User: The target is Ubiquitin-like protein 3 from Mortierellaceae.

Target sequence: MADTHTTPAAGSGAGAGAAVDTDMVALTLLLVSGSRTTFTFQANATIEHVKNKVFENWPKEWQDERPASPQSLKILYLGKFLSDGSTLDSNKIQPGATTIVHLTIKAPEQELHGSSKSDSAVK

Starting minibinder: SPRDEKILREAIRRYRNEGAVGALKYLKKVFPGYSDEQAIAKFYDIAYPYAEKQGDEEAMRIVEKIYRDAFKLIQ

All structures and effects on binding here are computational estimates, with no experiment behind them.

In the first round, what do D36E and E37A do to the binder?

Advisor: Predicted binding is sharply reduced, and no reliable bound arrangement emerges. In helix 3, binder E37 forms a salt bridge with target K74, hydrogen-bonds to T104 and rests against L76 and F81. Alanine has neither its charge nor its reach. Binder D36 has no stable contact, so E37A is the likelier cause. The starting design remains the current lead.

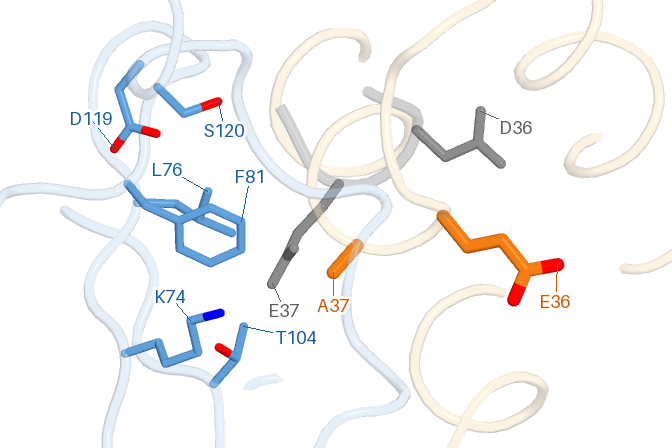
Binder changes E37A and D36E near target K74, L76, F81 and T104, with old side chains gray, new ones orange and target residues blue. The close-ups each come from a single predicted structure, whose polar contacts are dashed; the text goes by what most predictions agree on, which may be fewer bonds.

User: What about E37Q, A41L and K42M?

Advisor: They greatly reduce predicted binding, leaving the placement uncertain. Glutamine keeps the length of binder E37 but drops its charge. Binder A41 sits against target L76 and H102, where leucine may be too bulky, while methionine removes the charge of K42 beside target L78 and G79. Their effects cannot be separated.

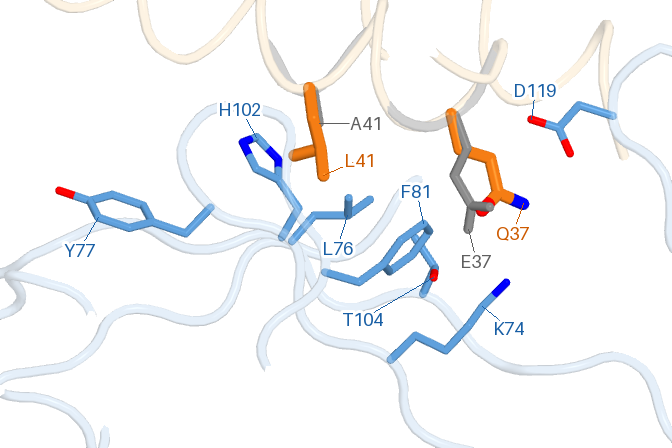
E37Q and A41L, overlaid on the earlier pose, with target K74, L76 and H102.

User: And E37N with L73F?

Advisor: Predicted binding is again much reduced, without a dependable pose. Asparagine is neutral and shorter than glutamate, so it may struggle to span target K74 and T104. Binder L73, in helix 4, has no lasting target contact, though a ring there could affect the fold.

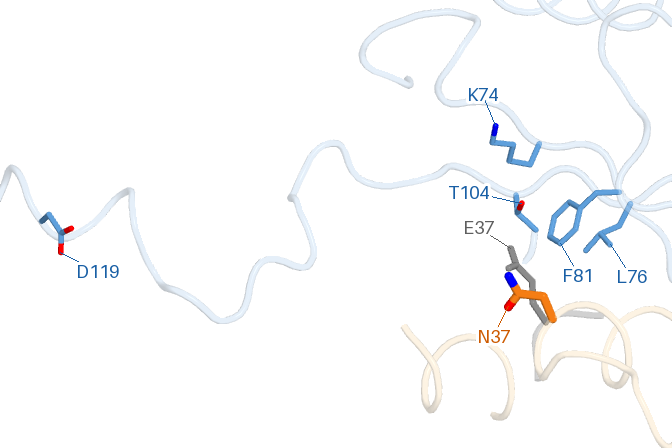
E37N with target K74, L76, F81 and T104.

User: What happens with E64K and L73M?

Advisor: The pair brings a large reduction in predicted binding. Binder E64, in helix 4, loses its salt bridge to target R36 on becoming lysine, plausibly because two positive charges repel. M73 stays off the interface. Binder E37 also loses its hydrogen bond to target T104, and R68 its contact with target G34.

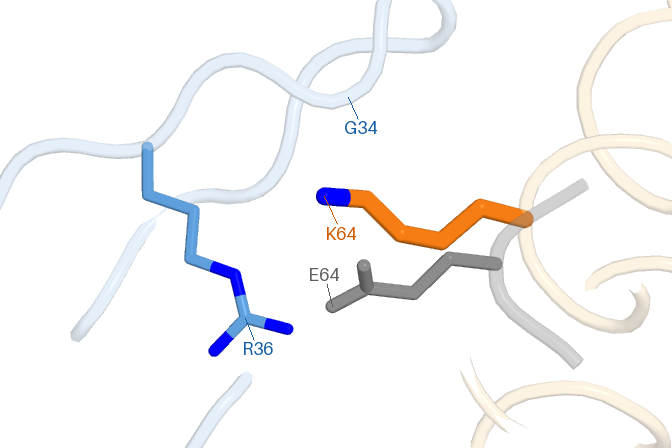
E64K with target G34 and R36.

User: How do L27I, A41S and E64D fare?

Advisor: Predicted binding is improved, and this becomes the current lead. Binder S41 keeps alanine's contacts with target L76 and H102, including the backbone hydrogen bond to H102. D64 preserves the salt bridge to target R36 with a shorter side chain, and I27, in helix 2, makes no steady contact. Small size and negative charge are conserved, but the contacts do not explain the gain or single out a change.

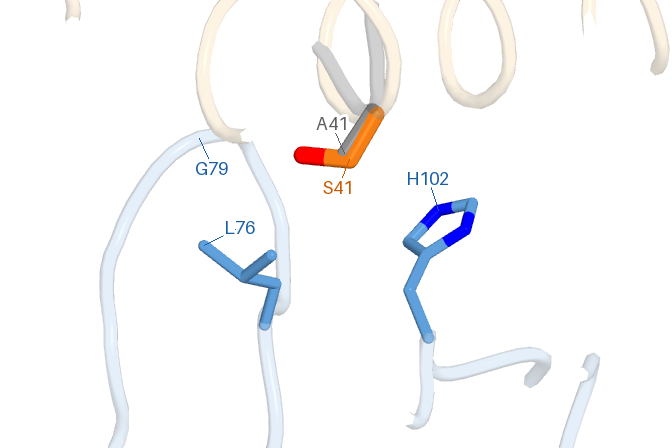
A41S with target L76, G79 and H102.

User: On that design, what do E37W, K42Y and Y48P do?

Advisor: They leave predicted binding greatly reduced and the complex poorly defined. Tryptophan puts a bulky ring where binder E37 pairs with target K74, and tyrosine adds another beside target L78 and G79. Binder Y48 only grazes target R36, but proline lacks the backbone NH that helical hydrogen bonding needs and may distort helix 3.

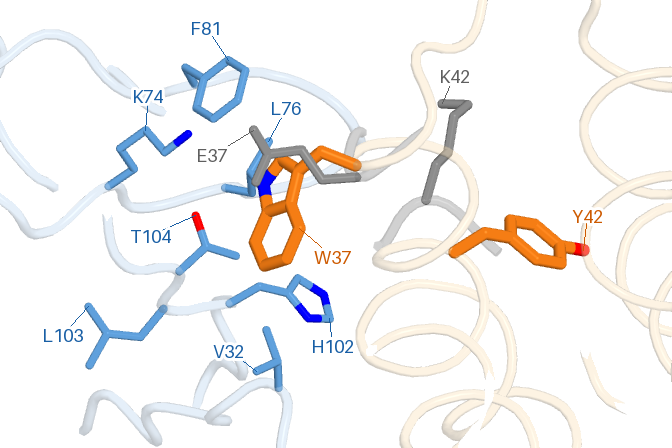
E37W and K42Y, overlaid on the earlier pose, with target K74, L76, F81 and H102.

User: What about Q38N and Y44R?

Advisor: Predicted binding is reduced severely, with no trustworthy pose. Binder Q38 lies against target L76 and F81 and hydrogen-bonds to the G79 backbone, which the shorter asparagine may not reach. Binder Y44 covers target L30 and H102 and hydrogen-bonds to R36. Arginine would remove that ring and bring a positive charge near another.

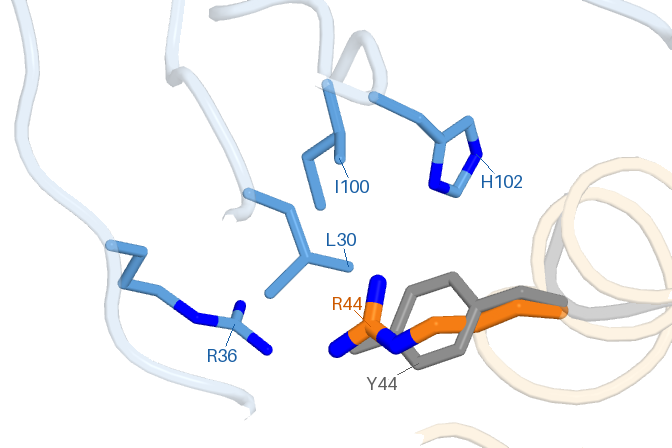
Y44R, overlaid on the earlier pose, with target L30, R36, I100 and H102.

User: Suppose the changes are Y34F, D64L and F71I.

Advisor: Predicted binding is heavily reduced, and the binder finds no convincing position. Leucine cannot replace the salt bridge from binder D64 to target R36. Binder Y34, in a loop touching target G79, loses its hydroxyl, and F71, in helix 4, loses the ring lying against target V32 and T104. Any of these could contribute.

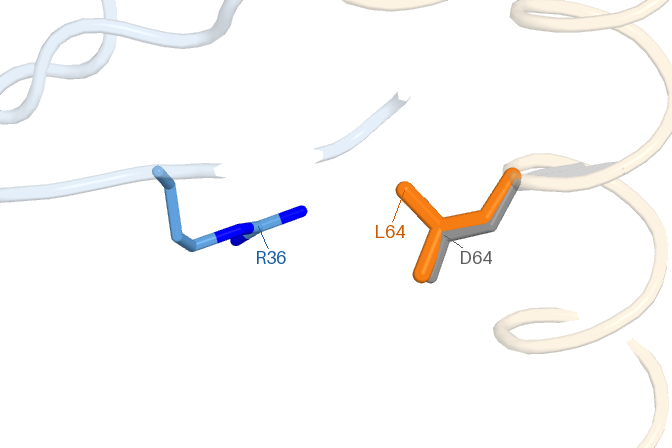
D64L, overlaid on the earlier pose, with target R36.

User: And Y34I, E37H and D64N?

Advisor: A large reduction in predicted binding follows. Binder H37 touches target L76 and T104 but has no salt bridge to K74, and N64 holds target R36 by only a hydrogen bond. Binder I34 loses target G79, and F71 slips off target T104. Giving up both charge pairs together is a plausible cause.

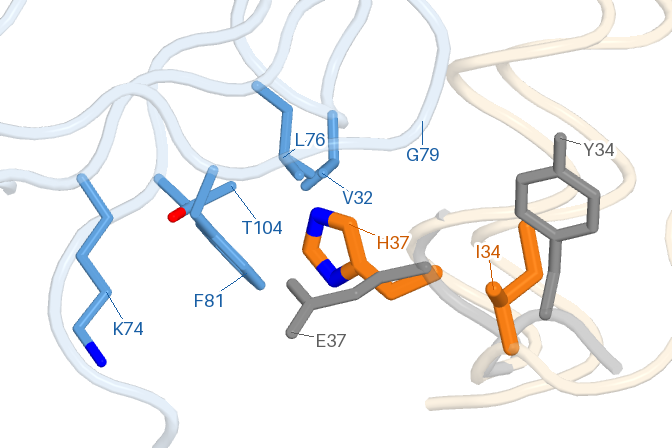
E37H and Y34I with target K74, L76, G79 and T104.

User: How about Y34A with E37I?

Advisor: These also reduce predicted binding greatly. Binder I37 keeps only target L76 from glutamate's partners, and A34 no longer reaches target G79. Binder Q38 stops packing against G79 too, and F71 leaves target T104. The smaller side chains seem to leave this patch poorly covered.

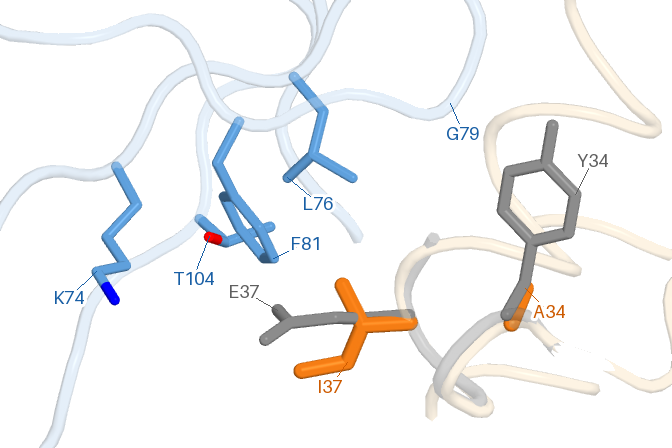
E37I and Y34A with target K74, L76, G79 and F81.

User: What do S41T and F71M give?

Advisor: Much reduced predicted binding. Binder T41 still touches target L76 and H102 but loses the backbone hydrogen bond, while M71 keeps target V32 and loses T104. Binder Y67 gains target L31, but E37 loses target F81 and Q38 loses L76. Threonine's extra methyl or methionine's flexibility might shift the fit.

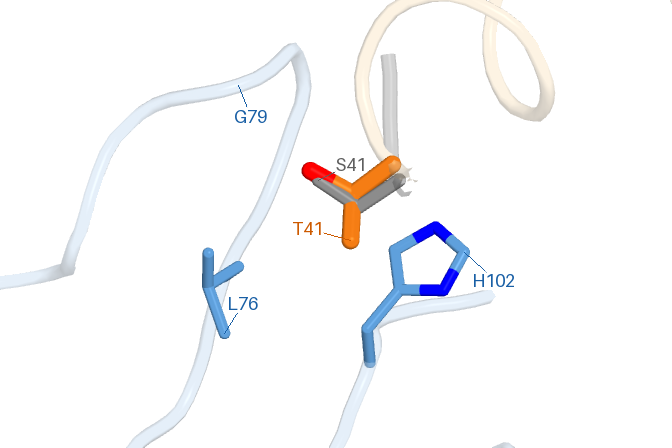
S41T with target L76, G79 and H102.

User: What if S41T comes with E37L?

Advisor: Predicted binding is essentially unchanged, and the current lead stays. Binder L37 gives up the salt bridge but lies against target L76, F81 and T104, so nonpolar packing may compensate. T41 retains the backbone hydrogen bond to target H102. Binder Y48 gains target I100, while Q38 loses L76 and F71 loses T104. Threonine can evidently fit, which casts suspicion on F71M in the previous round.

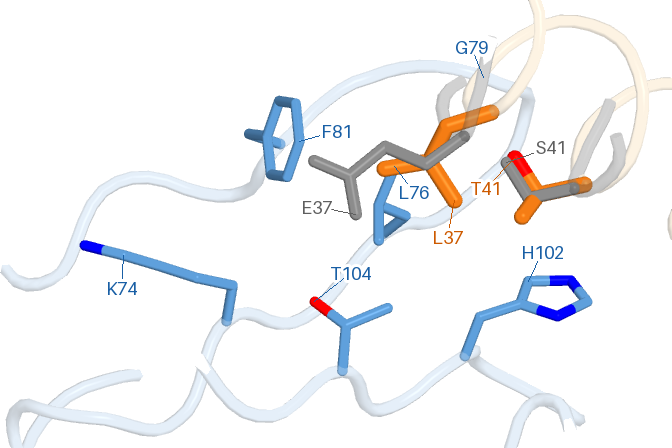
E37L and S41T with target K74, L76, F81 and H102.

User: What about K42Q and F71V?

Advisor: Predicted binding is strongly reduced, with no reliable placement. Glutamine removes the charge of binder K42 beside target L78 and G79. Valine offers much less surface to target V32 than F71 does and is less suited to a helix. Every replacement of F71 so far has fared badly, though always alongside other changes.

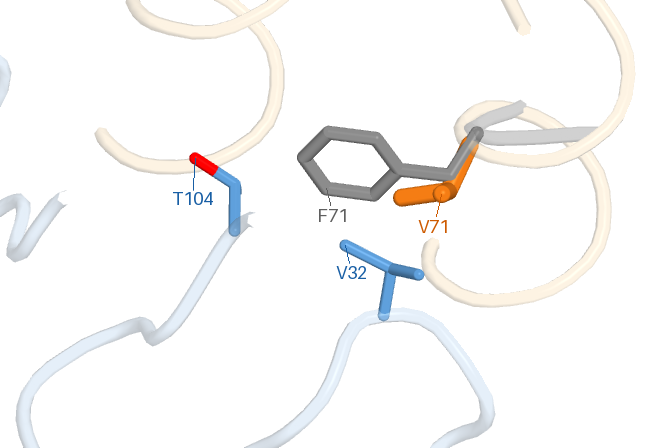
F71V, overlaid on the earlier pose, with target V32 and T104.

User: And Y34R, S41G and K42E?

Advisor: They reduce predicted binding, though less drastically. Binder G41 keeps its backbone hydrogen bond to target H102 but has no side chain to pack with. E42 touches target G79 and loses L78, and R34 loses G79. Binder E37 gains packing against target T104, apparently too little to offset the thinner contact.

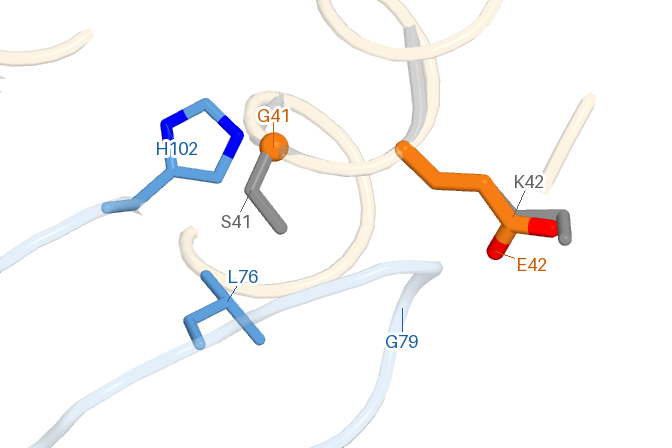
S41G and K42E with target L76, G79 and H102, with the old binder overlaid on the new pose.

User: How do S41Q and Y67F turn out?

Advisor: Predicted binding is far reduced, and the pose becomes uncertain. Glutamine may crowd target L76 and H102 at binder position 41. Binder Y67, in helix 4, rests on target L30, V32 and H102 and hydrogen-bonds to H102. Phenylalanine keeps the ring but lacks the hydroxyl for that bond.

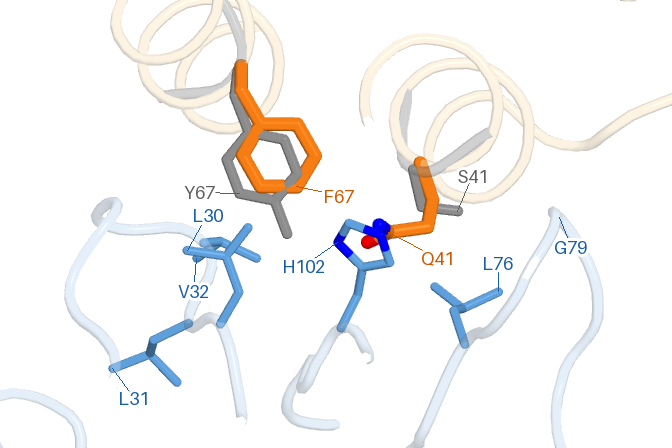
Y67F and S41Q, overlaid on the earlier pose, with target L30, V32, L76 and H102.

User: What about K42Y, I46V and K65E?

Advisor: Together they reduce predicted binding steeply, leaving no credible pose. Of the three binder residues, only K42 steadily touches the target, at L78 and G79. Valine at 46 might loosen helix 3, and K65E reverses a charge in helix 4, but the contacts cannot identify the cause.

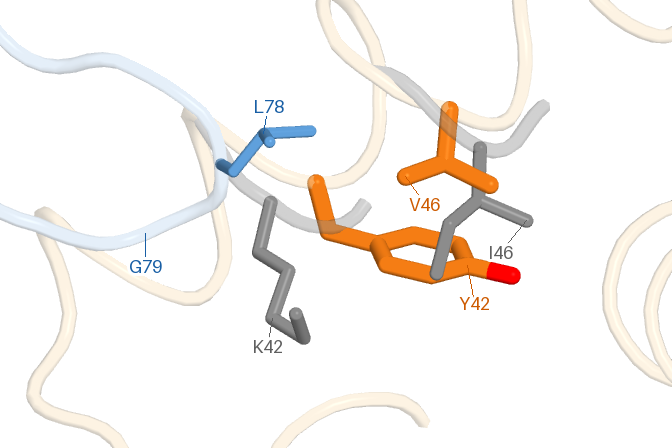
K42Y and I46V, overlaid on the earlier pose, with target L78 and G79.

User: And E37L, K42H and Y67F?

Advisor: Predicted binding is substantially reduced, even though binder H42 adds a hydrogen bond to the target L78 backbone. F67 loses target L30 and the hydrogen bond to H102, and L37 now touches only target L76. Binder Q38 loses L76, Y44 its bond to target R36, and D45 its packing on H102. Since E37L was tolerated earlier and Y67F has fared badly twice, the missing hydroxyl is a reasonable suspect.

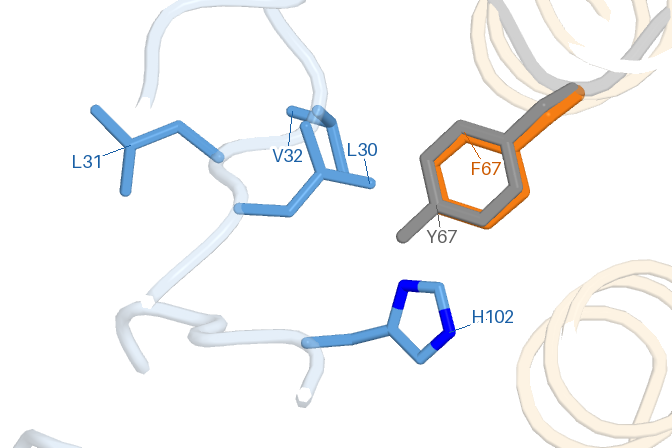
Y67F with target L30, V32 and H102, with the old binder overlaid on the new pose.

User: What do K42Y and K65R do?

Advisor: They improve predicted binding and give a new current lead. Binder Y42 touches target L78 and G79 as lysine did, perhaps covering that loop better with its broad ring. R65 stays positive and makes no steady contact. Binder Q38 loses its packing on G79 and S41 loses target L76, so the contacts alone do not account for the gain. The earlier setbacks with K42Y probably reflect its accompanying changes.

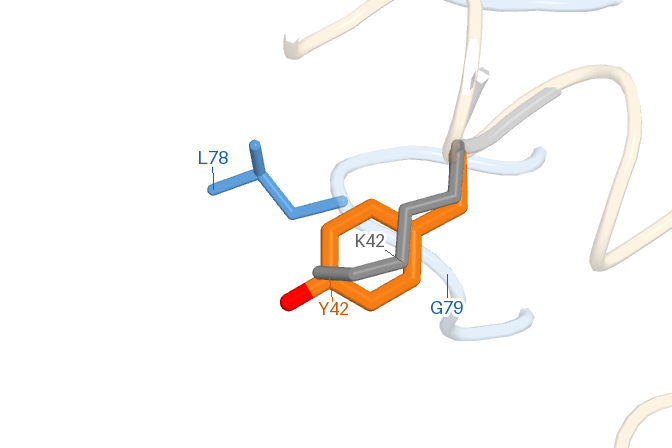
K42Y with target L78 and G79.

User: Which design is best overall?

Advisor: The current lead, carrying L27I, A41S, K42Y, E64D and K65R. Its predicted binding is greatly improved over the start, and its interface is modelled with confidence.

Final sequence: SPRDEKILREAIRRYRNEGAVGALKYIKKVFPGYSDEQAISYFYDIAYPYAEKQGDEEAMRIVDRIYRDAFKLIQ

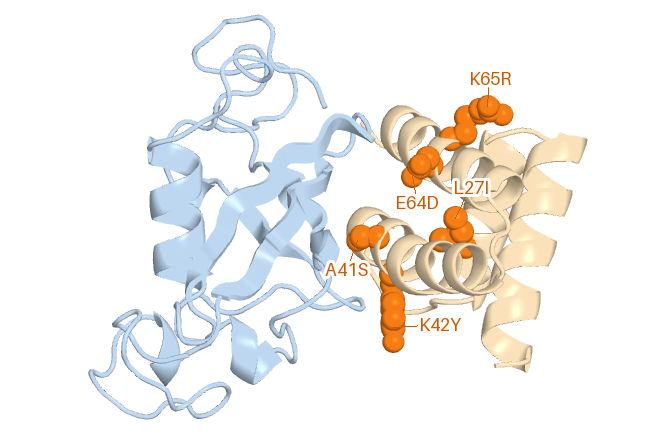
The final complex, with the target pale blue, the binder pale orange and side chains that differ from the start as orange spheres.

User: What does this target want from a binder?

Advisor: The predictions favor helices 3 and 4 laid across the target's strands and adjoining loops, with acids at binder positions 37 and 64 facing target K74 and R36. Leucine at 37 is tolerated in one combination. Position 41 suits a small side chain such as serine against target H102.

Aromatic rings cover the nonpolar surface: binder Y44 on target L30 and I100, Y67 on L30 and V32, and F71 on V32. Those two tyrosines also hydrogen-bond to target R36 and H102, respectively. The target's L78 and G79 loop takes packing from binder Y34 and Y42 and backbone hydrogen bonds from Q38 and D45, although D45 is never varied.

The predictions disfavor a positive charge facing target R36, loss of the acid at 64, bulk or glycine at 41, proline in helix 3, and removal of the Y67 hydroxyl or F71 ring. Because every round combines changes, each single-position preference remains an inference.